A tryptophan in a surface loop is the most distinctive residue of this site on the target, a chitinase from Aeromonadaceae. The binder is a helical minibinder of 87 residues. All structures and binding outcomes described here come from prediction, and none has been measured.

Target sequence: MLKRTLLVAAMLSCLQPAFADDDSAQTRALFLRGEMNNWEAPAAAKMTVQATDLLSVKTQLQASHGAYKFKIADEKWKSDTTYGQFDPTSKVESGKPVVVKAGYQWGDMKFTPAADGSYTFTLDRRDPAKVIVTVSKD

Starting binder: SKAKMAYLFIKDLVQKYINENPEDAKEGKEFLKKLETSYKEFAKISDDPEGFKDYLIKNLSPEQEKFLNKVFEADGSAMVKFRKLLQ

The two are predicted to dock like this:
Amino acid sequence: MLKRTLLVAAMLSCLQPAFADDDSAQTRALFLRGEMNNWEAPAAAKMTVQATDLLSVKTQLQASHGAYKFKIADEKWKSDTTYGQFDPTSKVESGKPVVVKAGYQWGDMKFTPAADGSYTFTLDRRDPAKVIVTVSKD
Amino acid sequence: SKAKMAYLFIKDLVQKYINENPEDAKEGKEFLKKLETSYKEFAKISDDPEGFKDYLIKNLSPEQEKFLNKVFEADGSAMVKFRKLLQ
């Protein structure tokens, strides 16, 4: 099942190039994980690739909840694809980019929606030295 | 107590990791000692499981935090189960 079967299964979704590792930080699926979905990785929280290293997902938030703690992470919480902040007291503000890093497993981000509705969470990894999360109301 | 449940969850997870990765047993046993000491100190002031998690993380060395991350990464269901327990 292991190496051969995994590689064949991965070719259906992620092992398109002959040299590709089927489990790399750049090819691994990422999810919005937080209080909006009990930290799970449901299909609706899967980030959609907008461009190479630019990902986003939309979710409904309720102002009555107050601050939502969240991270952007793969299904298995791997260190190289678990993005957070080193200062967990910082708050993400609507439309204001926040610099994040992989490996901050316990540095949750916080976002407080001012209104009920749909919000877009964006992960921008196009500059590997400056990974950015932005949250904006749709 | 709810903080004790968070402590026991991490203890059991680390013990499972050590059993499966005996080359890390020394590092794991040292971590378990830190974990127990941290819980005993925290339990004097609170039963809040998220408070215990924050207290523990704040007092880990970078090497101990890397070890804990490795433990949680080895079991892909552990982080979600732990975060639900903290509620």

That tryptophan, target Trp106, is surrounded by binder Lys53 and Ile57 from helix 3, Glu65, Leu68, Asn69 and Phe72 from helix 4, and Met79 and Phe82 from helix 5. Salt bridges join binder Glu50, Arg83 and Lys84 to target Lys69, Asp108 and Glu40, respectively. Each round alters the baseline, the best design so far, and is compared with it.

Round 1, I57Y/F82R, gives a poorer predicted binder. Both original side chains rest against target Trp106, and the variant cannot be placed reliably on the target. A bulkier ring at 57 or a charge at 82 may disturb the nonpolar surroundings of the indole, but their effects are not separated.

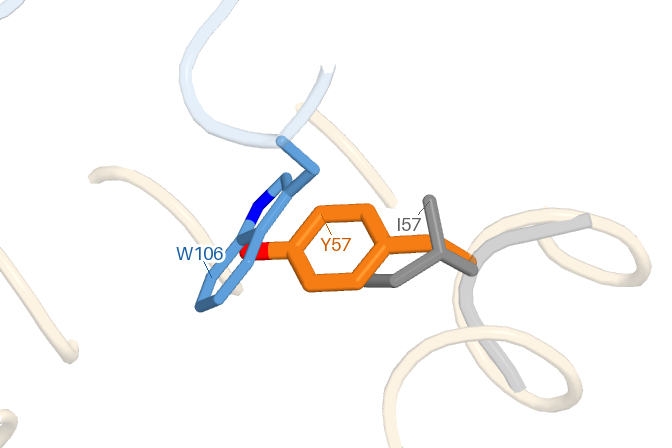
I57Y beside target Trp106, with the variant laid onto the baseline pose, the old side chain in gray, the new one in orange and the target in blue. Only one of the repeated predictions is pictured each time, with dashes for its possible hydrogen bonds; the text goes by what most predictions agree on, which may be fewer bonds.

In round 2, A43S leaves predicted binding about the same. Neither alanine nor serine at this helix 2 position keeps a contact with the target, so the added hydroxyl presumably has little to affect. The baseline retains alanine.

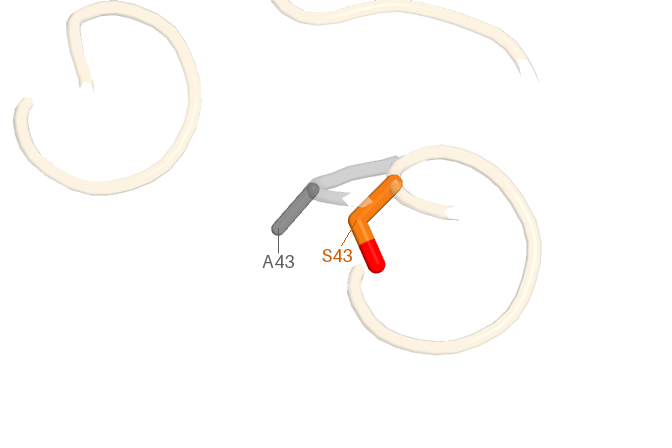
A43S, with no target residue near enough to be drawn.

The round 3 pair, E50D/F72I, is predicted to weaken binding. The shorter Asp50 only grazes target Lys69, where glutamate forms a salt bridge, and Ile72 meets target Tyr104 in place of Trp106. The binder shifts: its Ile57, Glu65 and Leu68 leave Trp106, and Ile57 settles against target Tyr104 and Gln105. The phenylalanine ring may help hold the helices in register around the tryptophan.

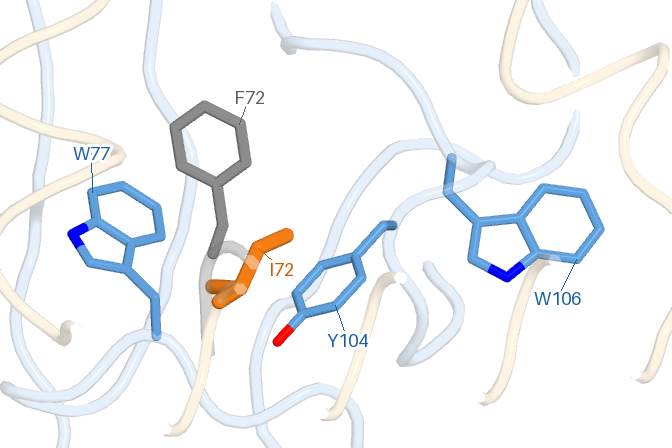
F72I with target Trp77, Tyr104 and Trp106.

Round 4 tests E50D/F82Y, which is inferior by the score. In the baseline, Glu50 pairs with target Lys69 and Phe82 lies against target Trp106; the variant has no dependable placement. Tyrosine keeps the ring, so its hydroxyl may be unwelcome there, although the shortened acid could also contribute.

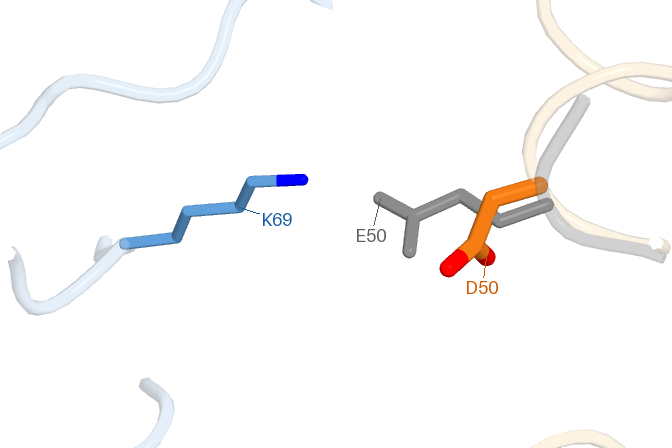
E50D near target Lys69, with the variant overlaid on the baseline pose.

With M79L/R83E, round 5 is expected to yield a much weaker binder. Met79 spans target Trp77 and Trp106, while Arg83 lies on target Trp39 and pairs with Asp108. The new contacts are uncertain. Branched leucine may fit between the rings less well than flexible methionine, and the charge reversal removes an attraction to Asp108; this round cannot distinguish the two.

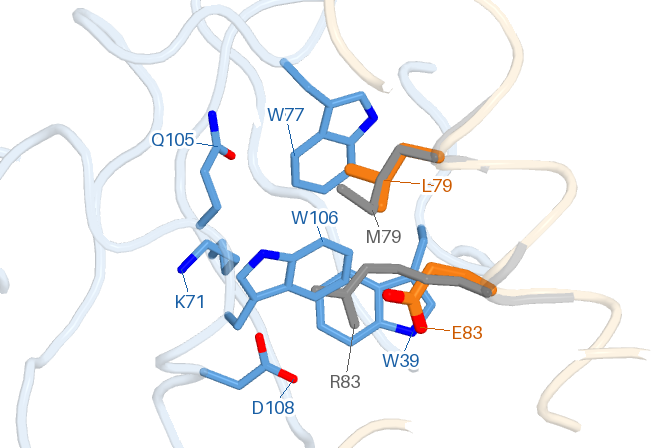
M79L/R83E overlaid on the baseline pose, among target Trp39, Lys71, Trp77, Trp106 and Asp108.

S77G, in round 6, is essentially neutral by the score. Binder position 77 lies in helix 5 and makes no lasting target contact as either serine or glycine. The substitution is not carried forward.

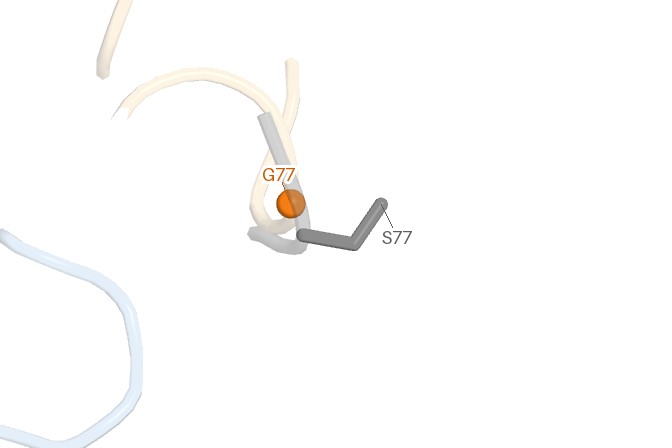
S77G, with no target residue in drawing range.

Round 7 introduces K84N/Q87S and is predicted to diminish binding sharply. Lys84 both lies against target Glu40 and forms a salt bridge with it, whereas the terminal Gln87 only brushes target Asn38 and Trp39. No clear binding mode emerges for the variant. Loss of the lysine's charge and reach seems the likelier cause, though it is not tested alone.

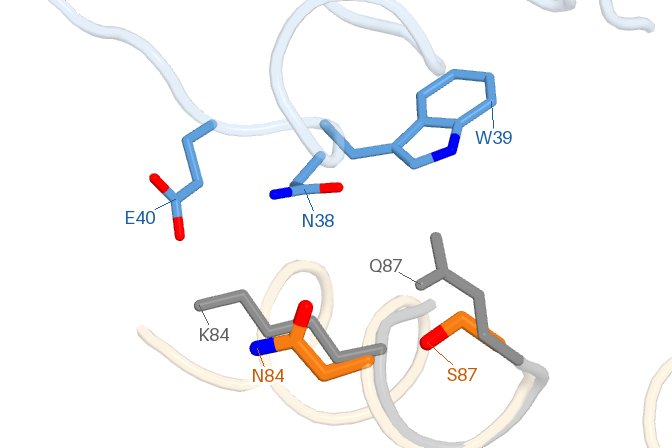
K84N/Q87S superposed on the baseline pose beside target Asn38, Trp39 and Glu40.

The single substitution of round 8, E65D, produces a far poorer predicted binder. Glu65 leans on target Trp106, and with aspartate the binder's position becomes uncertain. Because the charge is unchanged, the extra methylene of glutamate probably matters, either for reaching the indole or for stabilizing helix 4.

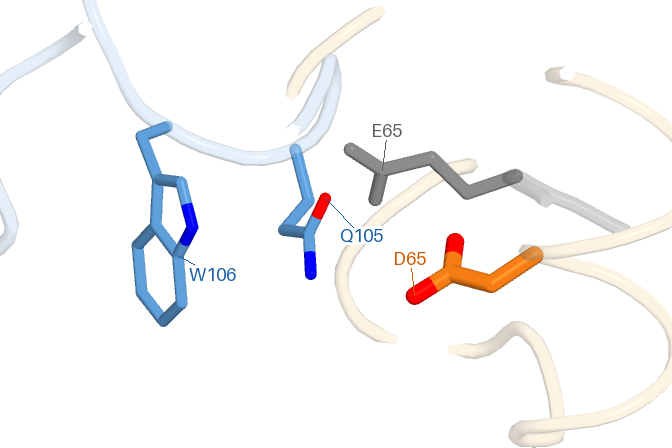
E65D with target Gln105 and Trp106.

In round 9, I57Q/M79L is far inferior by the score. Ile57 and Met79 both touch target Trp106, with methionine also reaching target Trp77, and their replacements have no trustworthy modelled contacts. Leucine at 79 again accompanies a large drop, but a polar amide at 57 could be costly too.

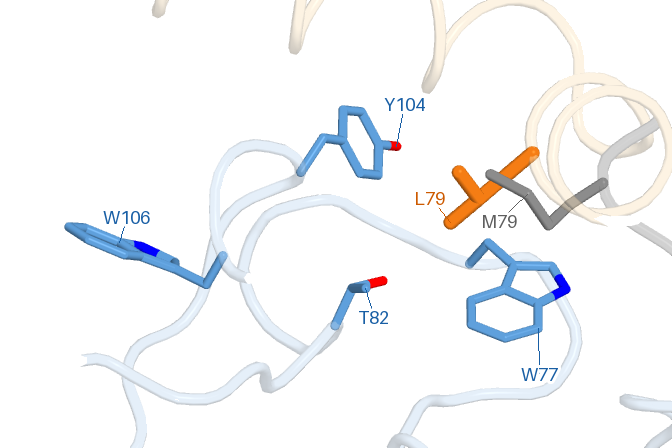
M79L among target Trp77, Thr82, Tyr104 and Trp106.

E50R/K84N, the round 10 variant, is predicted to weaken binding greatly. It removes the binder charges that pair with target Lys69 and Glu40, and no reliable complex results. Arginine might also repel Lys69, although K84N, shared with round 7, could account for much of the loss.

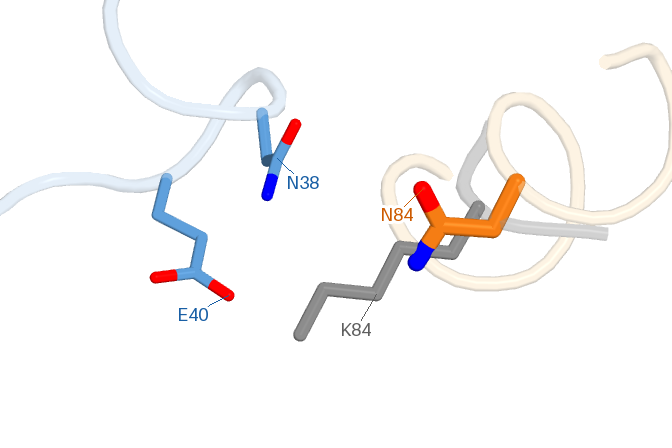
K84N beside target Asn38 and Glu40.

Round 11 brings I57V/N69I, expected to be a much weaker binder. Ile57 contacts target Trp106, while Asn69 hydrogen-bonds to that residue and rests against target Gln105. The variant's placement is unresolved, but valine offers less packing surface and an isoleucine side chain cannot hydrogen-bond, so either could loosen the hold on this loop.

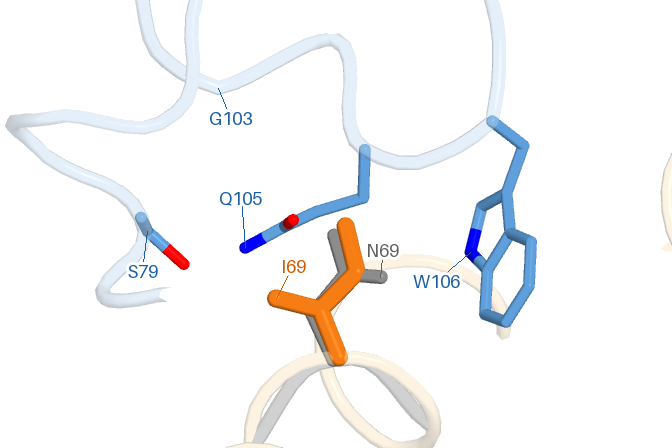
N69I laid onto the baseline pose near target Ser79, Gly103, Gln105 and Trp106.

F82M alone, in round 12, is predicted to diminish binding. Phe82 sits against target Trp106, whereas the methionine variant finds no well-defined position. Together with the arginine and tyrosine variants, this suggests that position 82 prefers a rigid, wholly nonpolar ring.

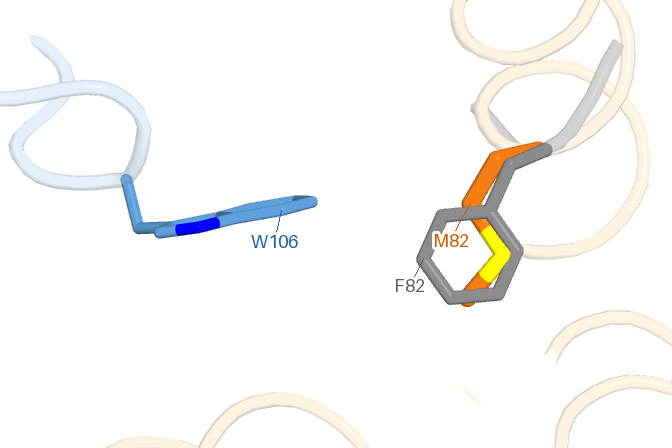
F82M beside target Trp106, overlaid on the baseline pose.

Round 13 combines E50D/R83E and gives a better predicted binder. Asp50 keeps the salt bridge to target Lys69, and Glu83 stays on target Trp39 while trading Asp108 for Lys71 as its ionic partner. Both new acids lie close to target Asp108, a possible repulsion that binder Lys53 may offset through its new salt bridge to that residue. Lys53 also gains a hydrogen bond to the Trp106 backbone, and binder Val80 comes against Trp39. Each substitution appeared earlier in poorer pairs, so either the partners were responsible or the effects depend on context. Both enter the baseline.

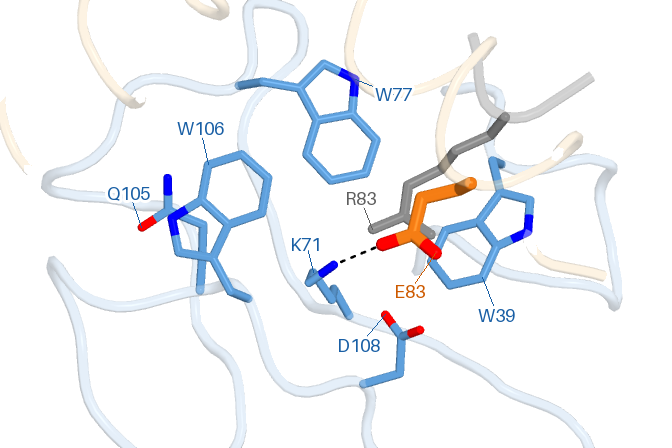
R83E with target Trp39, Lys71, Trp77, Trp106 and Asp108.

In round 14, V80T/E83I is predicted to strengthen binding. Val80, in helix 5, touches target Trp39 and Trp77; threonine, similar in shape, keeps the Trp39 contact and adds hydrogen bonds to target Arg33 and Trp77. Ile83 gives up the Lys71 salt bridge but lies against both of these tryptophans and removes a negative charge near Asp108. Binder Asp50 loses its bridge to Lys69 and its proximity to Asp108, and the Lys53 bridge also goes. The new hydrogen bonds, packing and reduced repulsion may together outweigh these losses. This variant becomes the baseline.

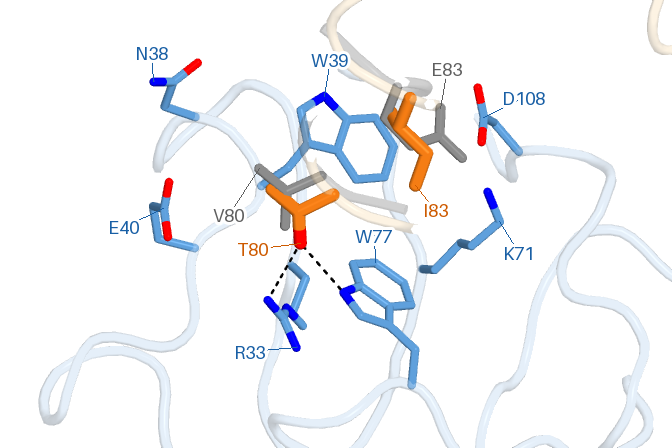
V80T/E83I among target Arg33, Trp39, Lys71, Trp77 and Asp108.

I83Q, in round 15, is superior by the score. Glutamine drops isoleucine's contact with target Trp77, remains on Trp39 and hydrogen-bonds to Asp108. A neutral amide on an aliphatic stem plausibly suits a spot between an indole and a carboxylate. Elsewhere, binder Asp50 regains its bridge to target Lys69 and again nears Asp108, binder Glu65 closes onto Trp106, and binder Asn69 loses a hydrogen bond to target Gln105. Gln83 is carried forward.

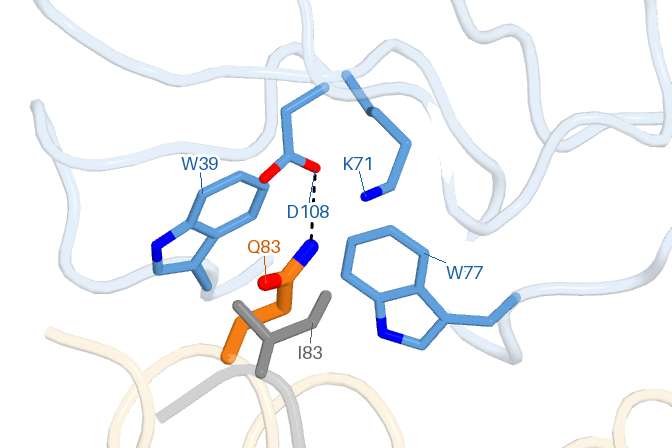
I83Q with target Trp39, Lys71, Trp77 and Asp108.

Round 16 tests D50S/Q83V, a far poorer predicted binder. Ser50 scarcely reaches target Lys69, the salt-bridge partner of aspartate, and Val83 keeps the contact with target Trp39 but lacks glutamine's hydrogen bond to Asp108. Losing both polar links may explain the drop, although the round 14 design also lacks them, so valine's smaller surface relative to isoleucine could matter as well.

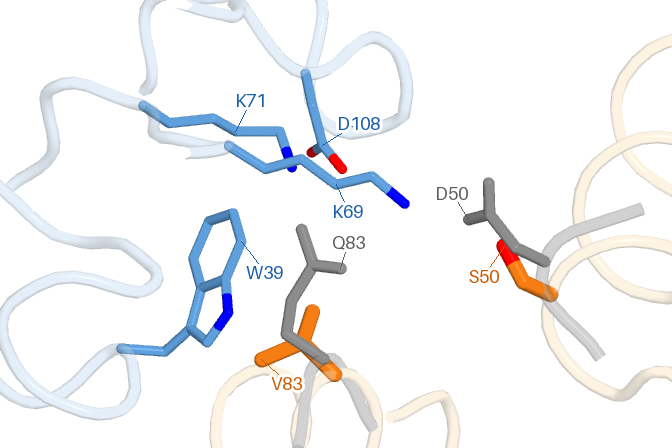
D50S/Q83V near target Trp39, Lys69, Lys71 and Asp108.

The best design overall is that of round 15. It differs from the start by E50D/V80T/R83Q, is a far better predicted binder, and has a confidently modelled interface.

Final binder: SKAKMAYLFIKDLVQKYINENPEDAKEGKEFLKKLETSYKEFAKISDDPDGFKDYLIKNLSPEQEKFLNKVFEADGSAMTKFQKLLQ

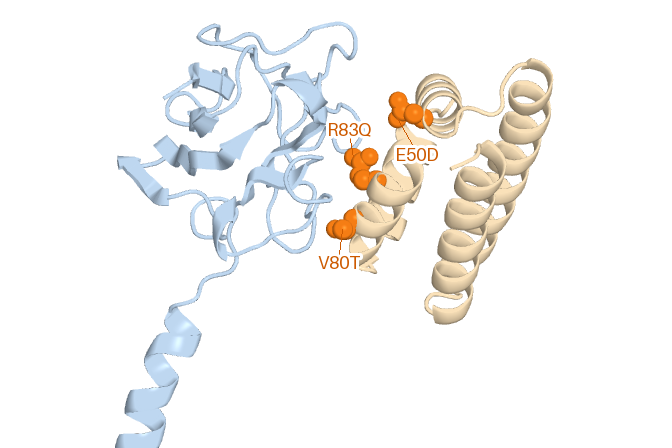
The whole final complex, with the target in pale blue, the binder in pale orange and the E50D/V80T/R83Q side chains as orange spheres.

The predictions favor a binder that encloses target Trp106 with Lys53, Ile57, Glu65, Leu68, Phe72, Met79 and Phe82, and hydrogen-bonds to it through Asn69. Single substitutions support the full length of glutamate at 65 and the phenyl ring at 82. The case for Ile57, Asn69, Phe72 and Met79 rests on paired substitutions and is less certain.

Around target Trp39 and Trp77, the predictions favor neutral side chains that both pack and hydrogen-bond: binder Thr80 toward target Arg33 and Trp77 and, most clearly, binder Gln83 toward target Asp108. At the edges, they favor an acid at binder position 50 facing target Lys69 and a lysine at 84 facing target Glu40; binder Glu73 engages target Lys78 and Ser79 but is untested. Changes to avoid are those that shorten, reshape or add polarity to the side chains around Trp106, and those that remove or reverse the charges at 50 and 84.